Scientist: The target is a BlaI/MecI/CopY family transcriptional regulator from Eubacteriales, possibly just one domain of it.

Target sequence: MDLTKSELEIIEVLWNAKRPLTGTEIVQLSPKDKSWKDSSIHILINSLLKKNAIKESGFVKTGKSYGRTFTATDRCEEYYVEYLASIVKRTSLKKLFAALFDNSKMSEENIFELEELLKKYKGEIK

Starting minibinder: SEELERKIRETWDEAERNAAELIRQMEAAGYGDVDDWRLRFGLKGIFLAARYRIRELREEDAAAQ

The predicted pose of the binder on its target:
Amino acid sequence: MDLTKSELEIIEVLWNAKRPLTGTEIVQLSPKDKSWKDSSIHILINSLLKKNAIKESGFVKTGKSYGRTFTATDRCEEYYVEYLASIVKRTSLKKLFAALFDNSKMSEENIFELEELLKKYKGEIK
Amino acid sequence: SEELERKIRETWDEAERNAAELIRQMEAAGYGDVDDWRLRFGLKGIFLAARYRIRELREEDAAAQ
């Protein structure tokens, strides 16, 4: 299972939620600095469904009609845990912490920003 | 073998130290909620990496026999 940056951002919204979400709710709850356009939500949902990263988990009323709701699958969790394990095996706990703490949006090109974040934590931990 | 058993013990000890450190850092950052998916998945990742390392150690030992 290979998820894009935009797809991972949607998955994180679903993991933060305590309930299944509609496509509209995913857009509403996404960070302002997300990497994808609101108009792409249906394309991204369909891609995630095809990859078995999300599933339909029911319906909610939307006026006189119903909208589909979605949750992340156990398969998606397994994929992400494998990714984290590969970081632990190849690199360091520092990089694992950065991946978890900054919503997994850091690229390798942001190493300076990672080092500044870790200095902050060392200063606050004492 | 005795060497294999020592390496396995060291791998689990390191995983335990890494897990304890992750917990401390997450708590210090305000993310110590046990229901936080970041903490849960981070811990799972640490122990999964240890299981993979142990599998590698067993394979290496078997090949050396």
């Amino acid at each position: 299972m290979d998820l894009t940056k935009s797809e991972l951002e949607i998955i994180e919204v679903l993991w933060n939620a305590k309930r299944p979400l509609t496509g509209t709710e995913i857009v509403q709850l996404s960070p302002k600095d997300k990497s994808w356009k609101d108009s792409s939500i249906h394309i991204l949902i369909n891609s995630l469904l095809k990859k078995n990263a999300i599933k339909e988990s029911g319906f909610v009323k939307t006026g006189k009609s119903y909208g589909r709701t979605f949750t992340a699958t156990d398969r998606c969790e397994e994929y992400y845990v494998e990714y984290l394990a590969s970081i632990v095996k190849r690199t360091s706990l520092k990089k694992l912490f950065a991946a978890l703490f900054d919503n997994s949006k850091m690229s390798e090109e942001n190493i300076f920003e990672l080092e500044e974040l870790l200095k902050k934590y060392k200063g606050e931990i004492k | 073998s005795e060497e294999l058993e020592r390496k396995i013990r060291e791998t689990w000890d390191e995983a335990e130290r890494n897990a304890a450190e992750l917990i401390r850092q997450m708590e210090a950052a305000g993310y110590g909620d046990v229901d936080d998916w970041r903490l849960r998945f981070g811990l799972k990742g640490i122990f999964l990496a240890a299981r993979y390392r142990i599998r590698e150690l067993r394979e290496e030992d078997a090949a050396a026999q």

How does the binder sit?

Colleague: Its second helix runs along the target, with W37 and F41 against target W15 and Y80, L48 and A49 near target A85, and salt bridges to target E77 and K89. Its first helix and loop meet target L93, F97 and F101. All structures and binding outcomes here are computed, not measured.

Scientist: Is A28→G predicted to be enhancing, neutral or detrimental?

Colleague: Neutral, so it isn't kept. A28, in the first helix, only grazes target I125, and glycine makes no lasting contact. The pose shifts, but that methyl group seems dispensable.

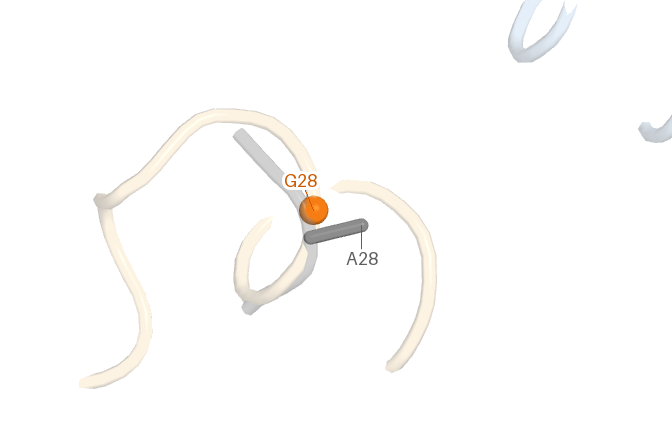
A28→G, with the old side chain gray and the new orange; target residues, blue in close-ups, are too distant to appear here. In every panel, a dashed line is a polar contact in that particular model; the discussion ignores those that don't recur across predictions.

Scientist: Is A19→V tolerated without loss of predicted affinity?

Colleague: No, it plainly drops. Neither residue at this first-helix position holds a target contact. The pose shifts and binder E21 and L22 reach target F97, which doesn't explain the loss. Branched valine may suit the helix less well.

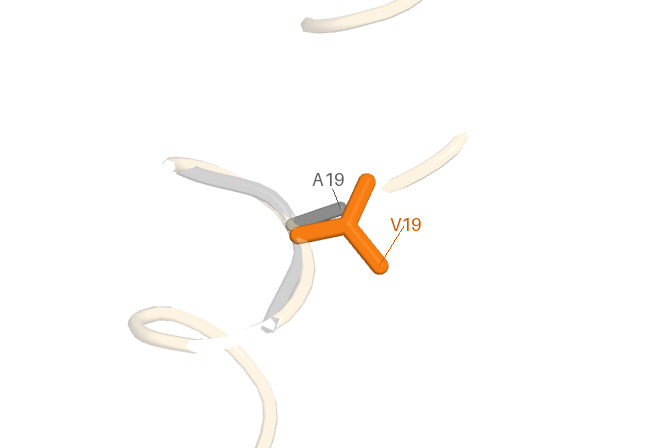
A19→V, with no target residue close enough to draw.

Scientist: Does E21→I + G45→Y tend to improve or spoil binding?

Colleague: It spoils predicted binding badly, leaving no reliable pose. E21 rests on target L93, while G45, in the second helix, skims target V81, L84 and A85. Tyrosine may not fit there, though neither mutation is isolated.

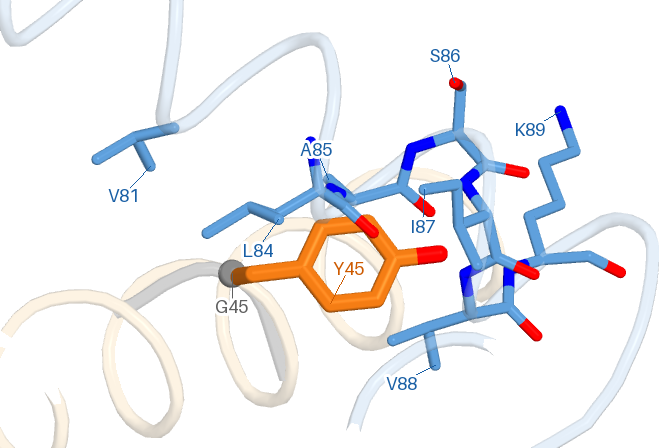
G45→Y overlaid on the earlier pose, near target V81, L84 and A85.

Scientist: Does F41→E strengthen or weaken the complex?

Colleague: It is predicted to weaken it greatly, and the binder's placement becomes uncertain. F41 nestles among target W15, E77, Y80 and V81. Glutamate probably fails by putting negative charge into a largely nonpolar site beside another acid.

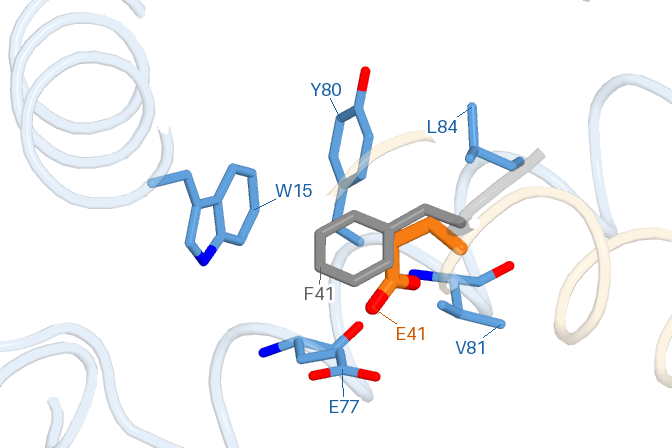
F41→E overlaid on the earlier pose, among target W15, E77, Y80 and V81.

Scientist: With W37→H, would the binder hold on more firmly?

Colleague: No, far less firmly in the model. W37 lies against target E12, W15 and Y80 and hydrogen-bonds to target N16. In a shifted pose, histidine bonds to E12 instead and touches W15 and N16, but loses Y80. The smaller ring apparently can't span the site.

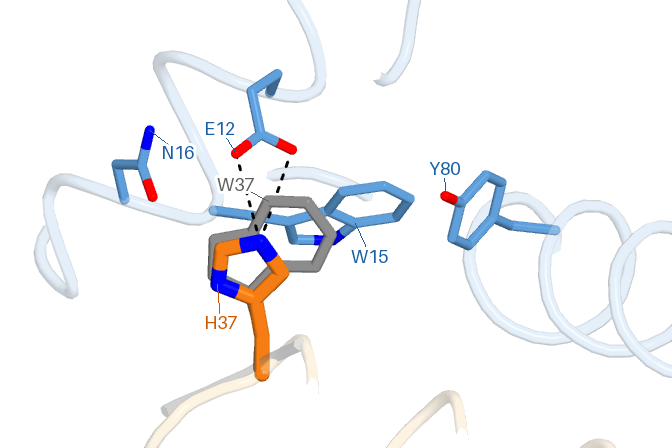
W37→H beside target E12, W15, N16 and Y80.

Scientist: Is the G42→I + I46→Y mutant worse than the working design?

Colleague: Yes, predicted to be far worse, with no dependable pose. G42 brushes target L84, L96 and L100, and I46 meets L96. Both mutations add bulk to the second helix, so crowding is plausible, but either could be responsible.

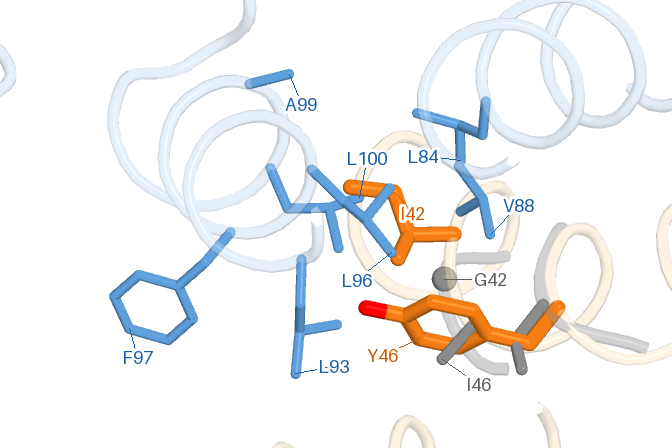
G42→I + I46→Y overlaid on the earlier pose, near target L84, L96 and L100.

Scientist: How would you classify A29→R?

Colleague: Neutral in the prediction, and not kept. This first-helix position trades contact with target Y121 for F101, and other binder residues gain contacts with target L93 and F97. Extra contacts needn't mean a better design.

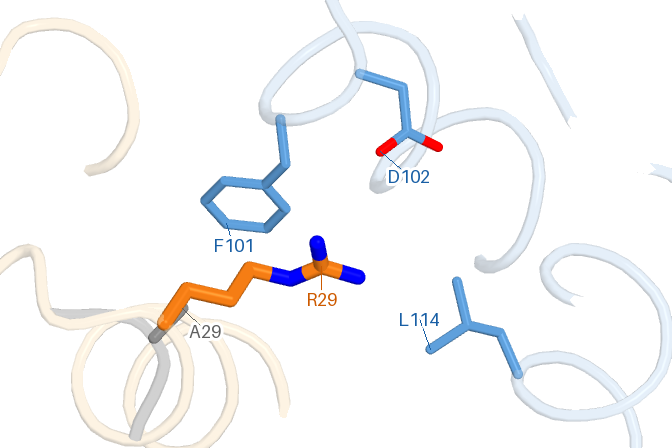
A29→R near target F101, D102 and L114.

Scientist: Is R40→Q + F41→P tolerated?

Colleague: No, predicted affinity falls sharply and no clear pose emerges. The pair removes R40's charge, which pairs with target E77, along with F41's ring. Proline may also distort the helix, and these effects can't be separated.

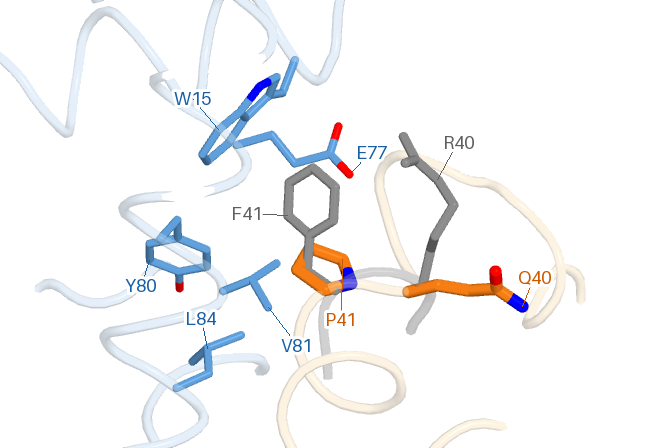
R40→Q + F41→P overlaid on the earlier pose, near target W15, E77 and Y80.

Scientist: Does L48→G help or hurt?

Colleague: It hurts predicted binding greatly. L48 covers target V81, E82 and A85, whereas glycine holds none of them. The pose shifts, and binder Y52 loses its hydrogen bond to E82. Leucine's bulk probably steadies this stretch of the interface.

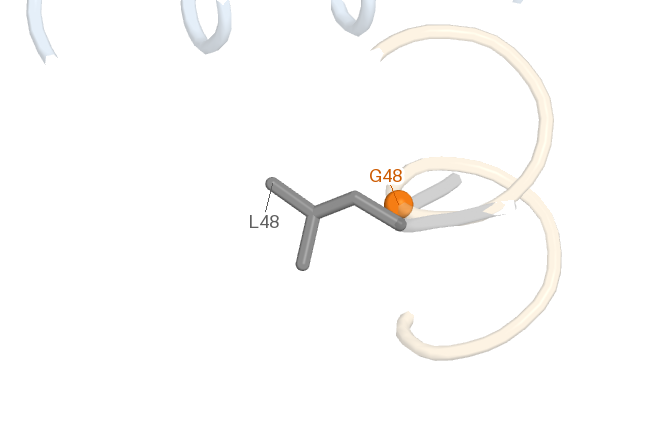
L48→G, with no target residue close enough to draw.

Scientist: Does F41→E + E56→R make the complex stronger or weaker?

Colleague: Much weaker by prediction, without a trustworthy pose. Arginine replaces the acid that pairs with target K89, which could cause repulsion. But F41→E is very damaging alone, so this says little about position 56.

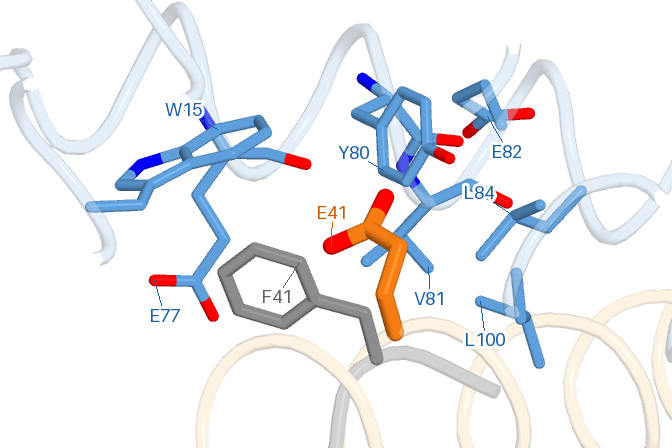
F41→E overlaid on the earlier pose, near target W15, E77, Y80 and V81.

Scientist: Would A49→L give a firmer grip?

Colleague: No, a far looser predicted one, with no convincing placement. A49 fits against target A85 and V88. Leucine is also hydrophobic, so the likely problem is size where the helices approach closely.

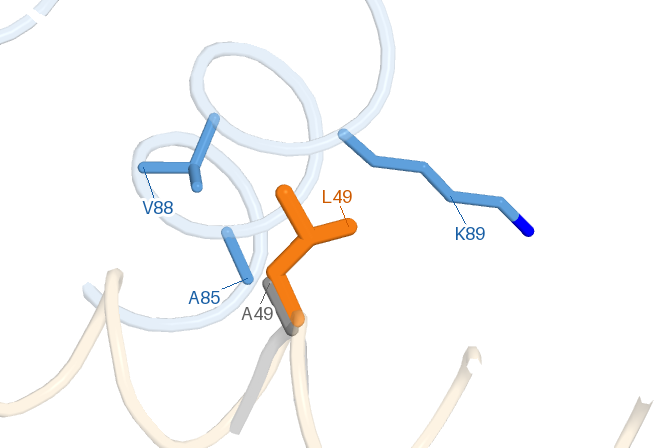
A49→L overlaid on the earlier pose, facing target A85, V88 and K89.

Scientist: Is Q25→W worse at binding than the working design?

Colleague: No, it's predicted to be plainly better, and it becomes the working design. Glutamine in this first-helix position touches target F97, and tryptophan keeps that contact while reaching target L114. Binder L22 also gains F97, and R24 gains target Y121. A broad aromatic ring probably covers this oily surface better.

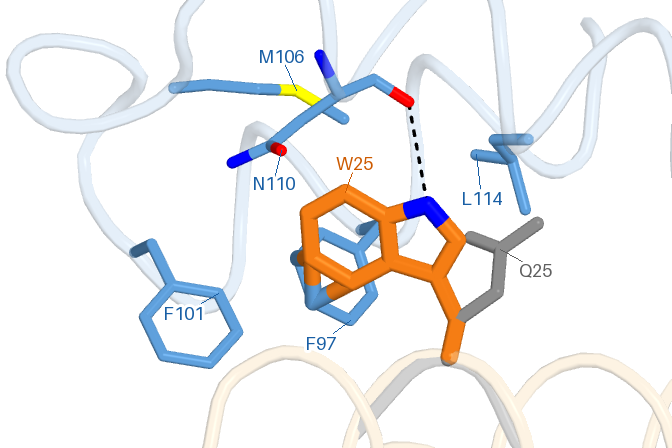
Q25→W near target F97, F101 and L114.

Scientist: What is the predicted effect of W25→R + M26→L?

Colleague: Strongly detrimental. In a shifted pose, arginine touches target F97 and F101 but loses L114. M26 contacts both phenylalanines, while leucine keeps only F101. Poorer hydrophobic coverage could explain it, though the mutations aren't separated.

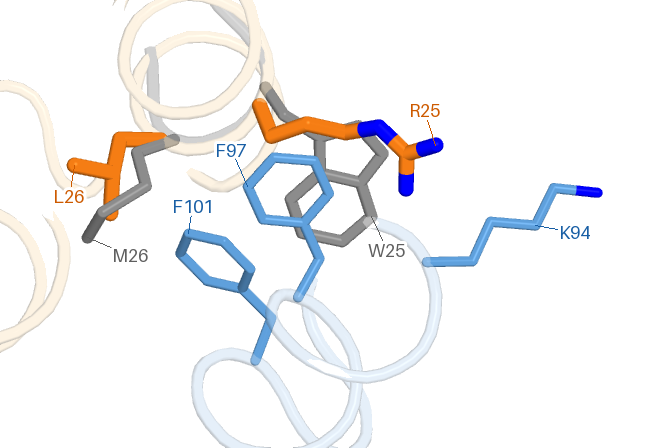
W25→R + M26→L near target K94, F97 and F101.

Scientist: Is E21→D + Y31→K tolerated without loss of affinity?

Colleague: Yes, and predicted affinity plainly improves, so both join W25 in the working design. Position 21 still meets target L93, and loop position 31 still meets target F101. Binder N18 and W25 gain L93, and R40 regains its salt bridge to target E77. Binder L22 loses target F97, and D33 loses its salt bridge to target K18. The benefit may be indirect, and neither mutation can be credited alone.

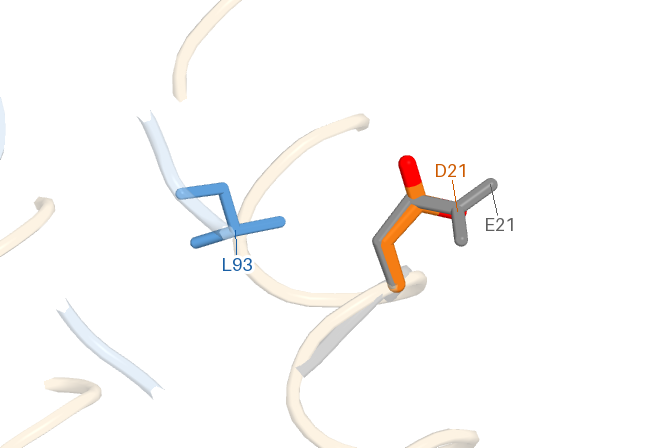
E21→D beside target L93.

Scientist: Does E16→D + R38→F tend to improve binding or spoil it?

Colleague: The prediction is far worse, with no reliable pose. Binder E16 has no lasting target contact, but R38 lies against target L100 and F101 and hydrogen-bonds to L100's backbone. Phenylalanine can't supply that bond, a plausible cause, although aspartate could also weaken the first helix.

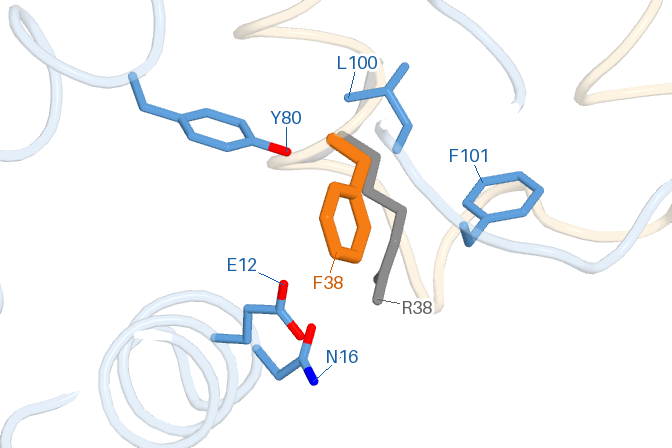
R38→F overlaid on the earlier pose, near target L100 and F101.

Scientist: Does R40→Y strengthen or weaken the complex?

Colleague: It greatly weakens the modelled complex. Arginine forms a salt bridge with target E77, which tyrosine only grazes. Positive charge appears to matter here.

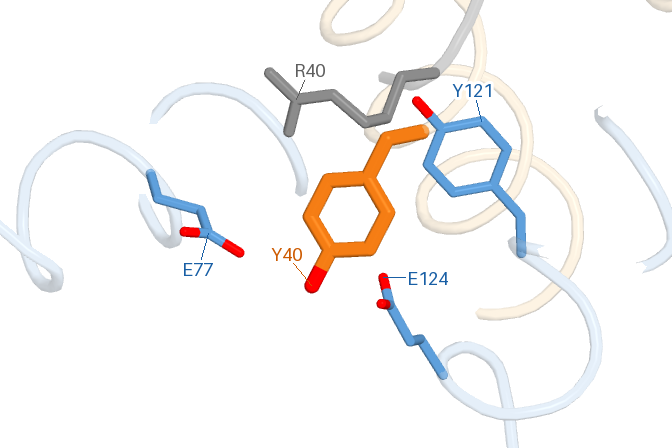
R40→Y with target E77, Y121 and E124.

Scientist: With F41→D, would the binder hold more tightly?

Colleague: No, it's expected to hold far less tightly, and the pose is uncertain. Like glutamate, aspartate presumably can't replace the ring against target W15, Y80 and V81, and it brings negative charge near E77.

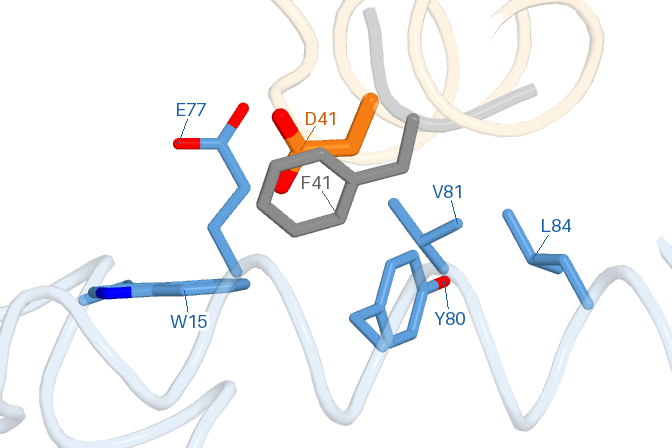
F41→D among target W15, E77, Y80 and V81.

Scientist: Does A28→R + W37→F bind worse than the working design?

Colleague: Yes, far worse by prediction. Position 28 holds no target contact before or after. Phenylalanine touches target E12, W15 and N16 but loses Y80 and the hydrogen bond. The pose shifts, parting binder W25 from target L93 and M26 from target F97. The histidine mutant makes position 37 the likelier cause, without settling it.

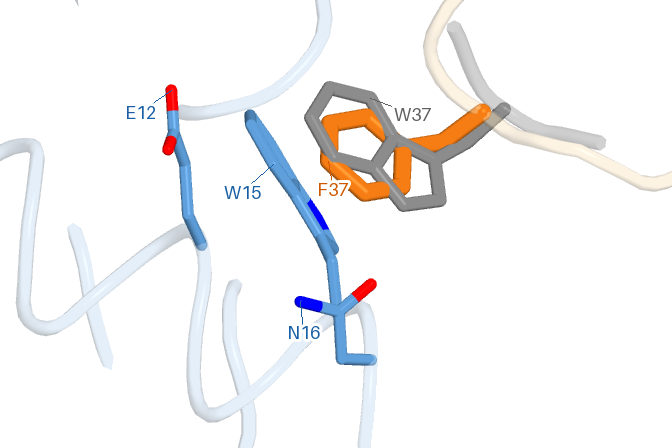
W37→F beside target E12, W15 and N16.

Scientist: Is W37→Y enhancing, neutral or detrimental?

Colleague: Strongly detrimental to predicted binding. Tyrosine touches target W15 and N16 but loses E12. Like histidine and phenylalanine, it lacks both the Y80 contact and the hydrogen bond to N16, suggesting that tryptophan's size and ring NH both count.

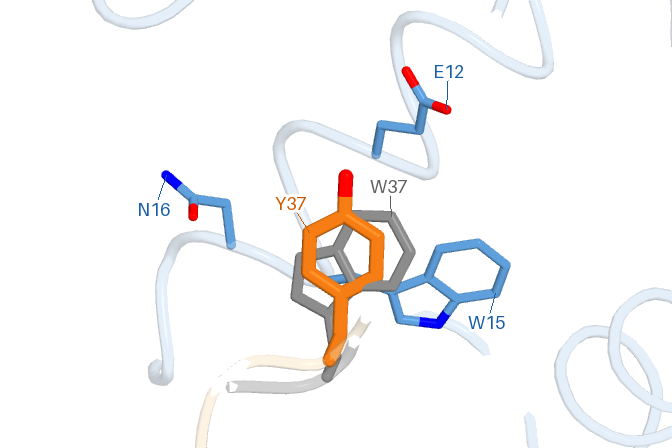
W37→Y beside target E12, W15 and N16.

Scientist: Which design comes out best overall?

Colleague: The one carrying E21→D + Q25→W + Y31→K. Its predicted binding is far better than the starting design's, with a confidently modelled interface where W25 lies against target L93, K94 and F97.

Final sequence: SEELERKIRETWDEAERNAADLIRWMEAAGKGDVDDWRLRFGLKGIFLAARYRIRELREEDAAAQ

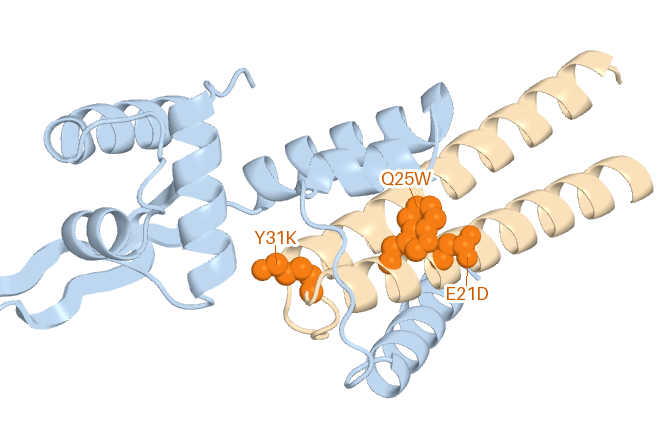
The final complex, with the target pale blue, the binder pale orange and the side chains changed by E21→D + Q25→W + Y31→K as orange spheres.

Scientist: So what does this target want from a binder?

Colleague: On the second helix, the predictions favor tryptophan at 37 for target W15, N16 and Y80, phenylalanine at 41 beside it, arginine at 40 for target E77, and leucine at 48 over target V81 and A85. Position 49 seems to need a small residue. Glycines at 42 and 45 and arginine at 38 also look worth keeping, though that evidence comes from paired mutations.

On the first helix and loop, they favor tryptophan at 25 against target F97, with D21 and K31 as a pair. They argue against acids at 41, smaller rings at 37, losing the charge at 40 or the side chain at 48, and adding bulk where the second helix lies closest to the target.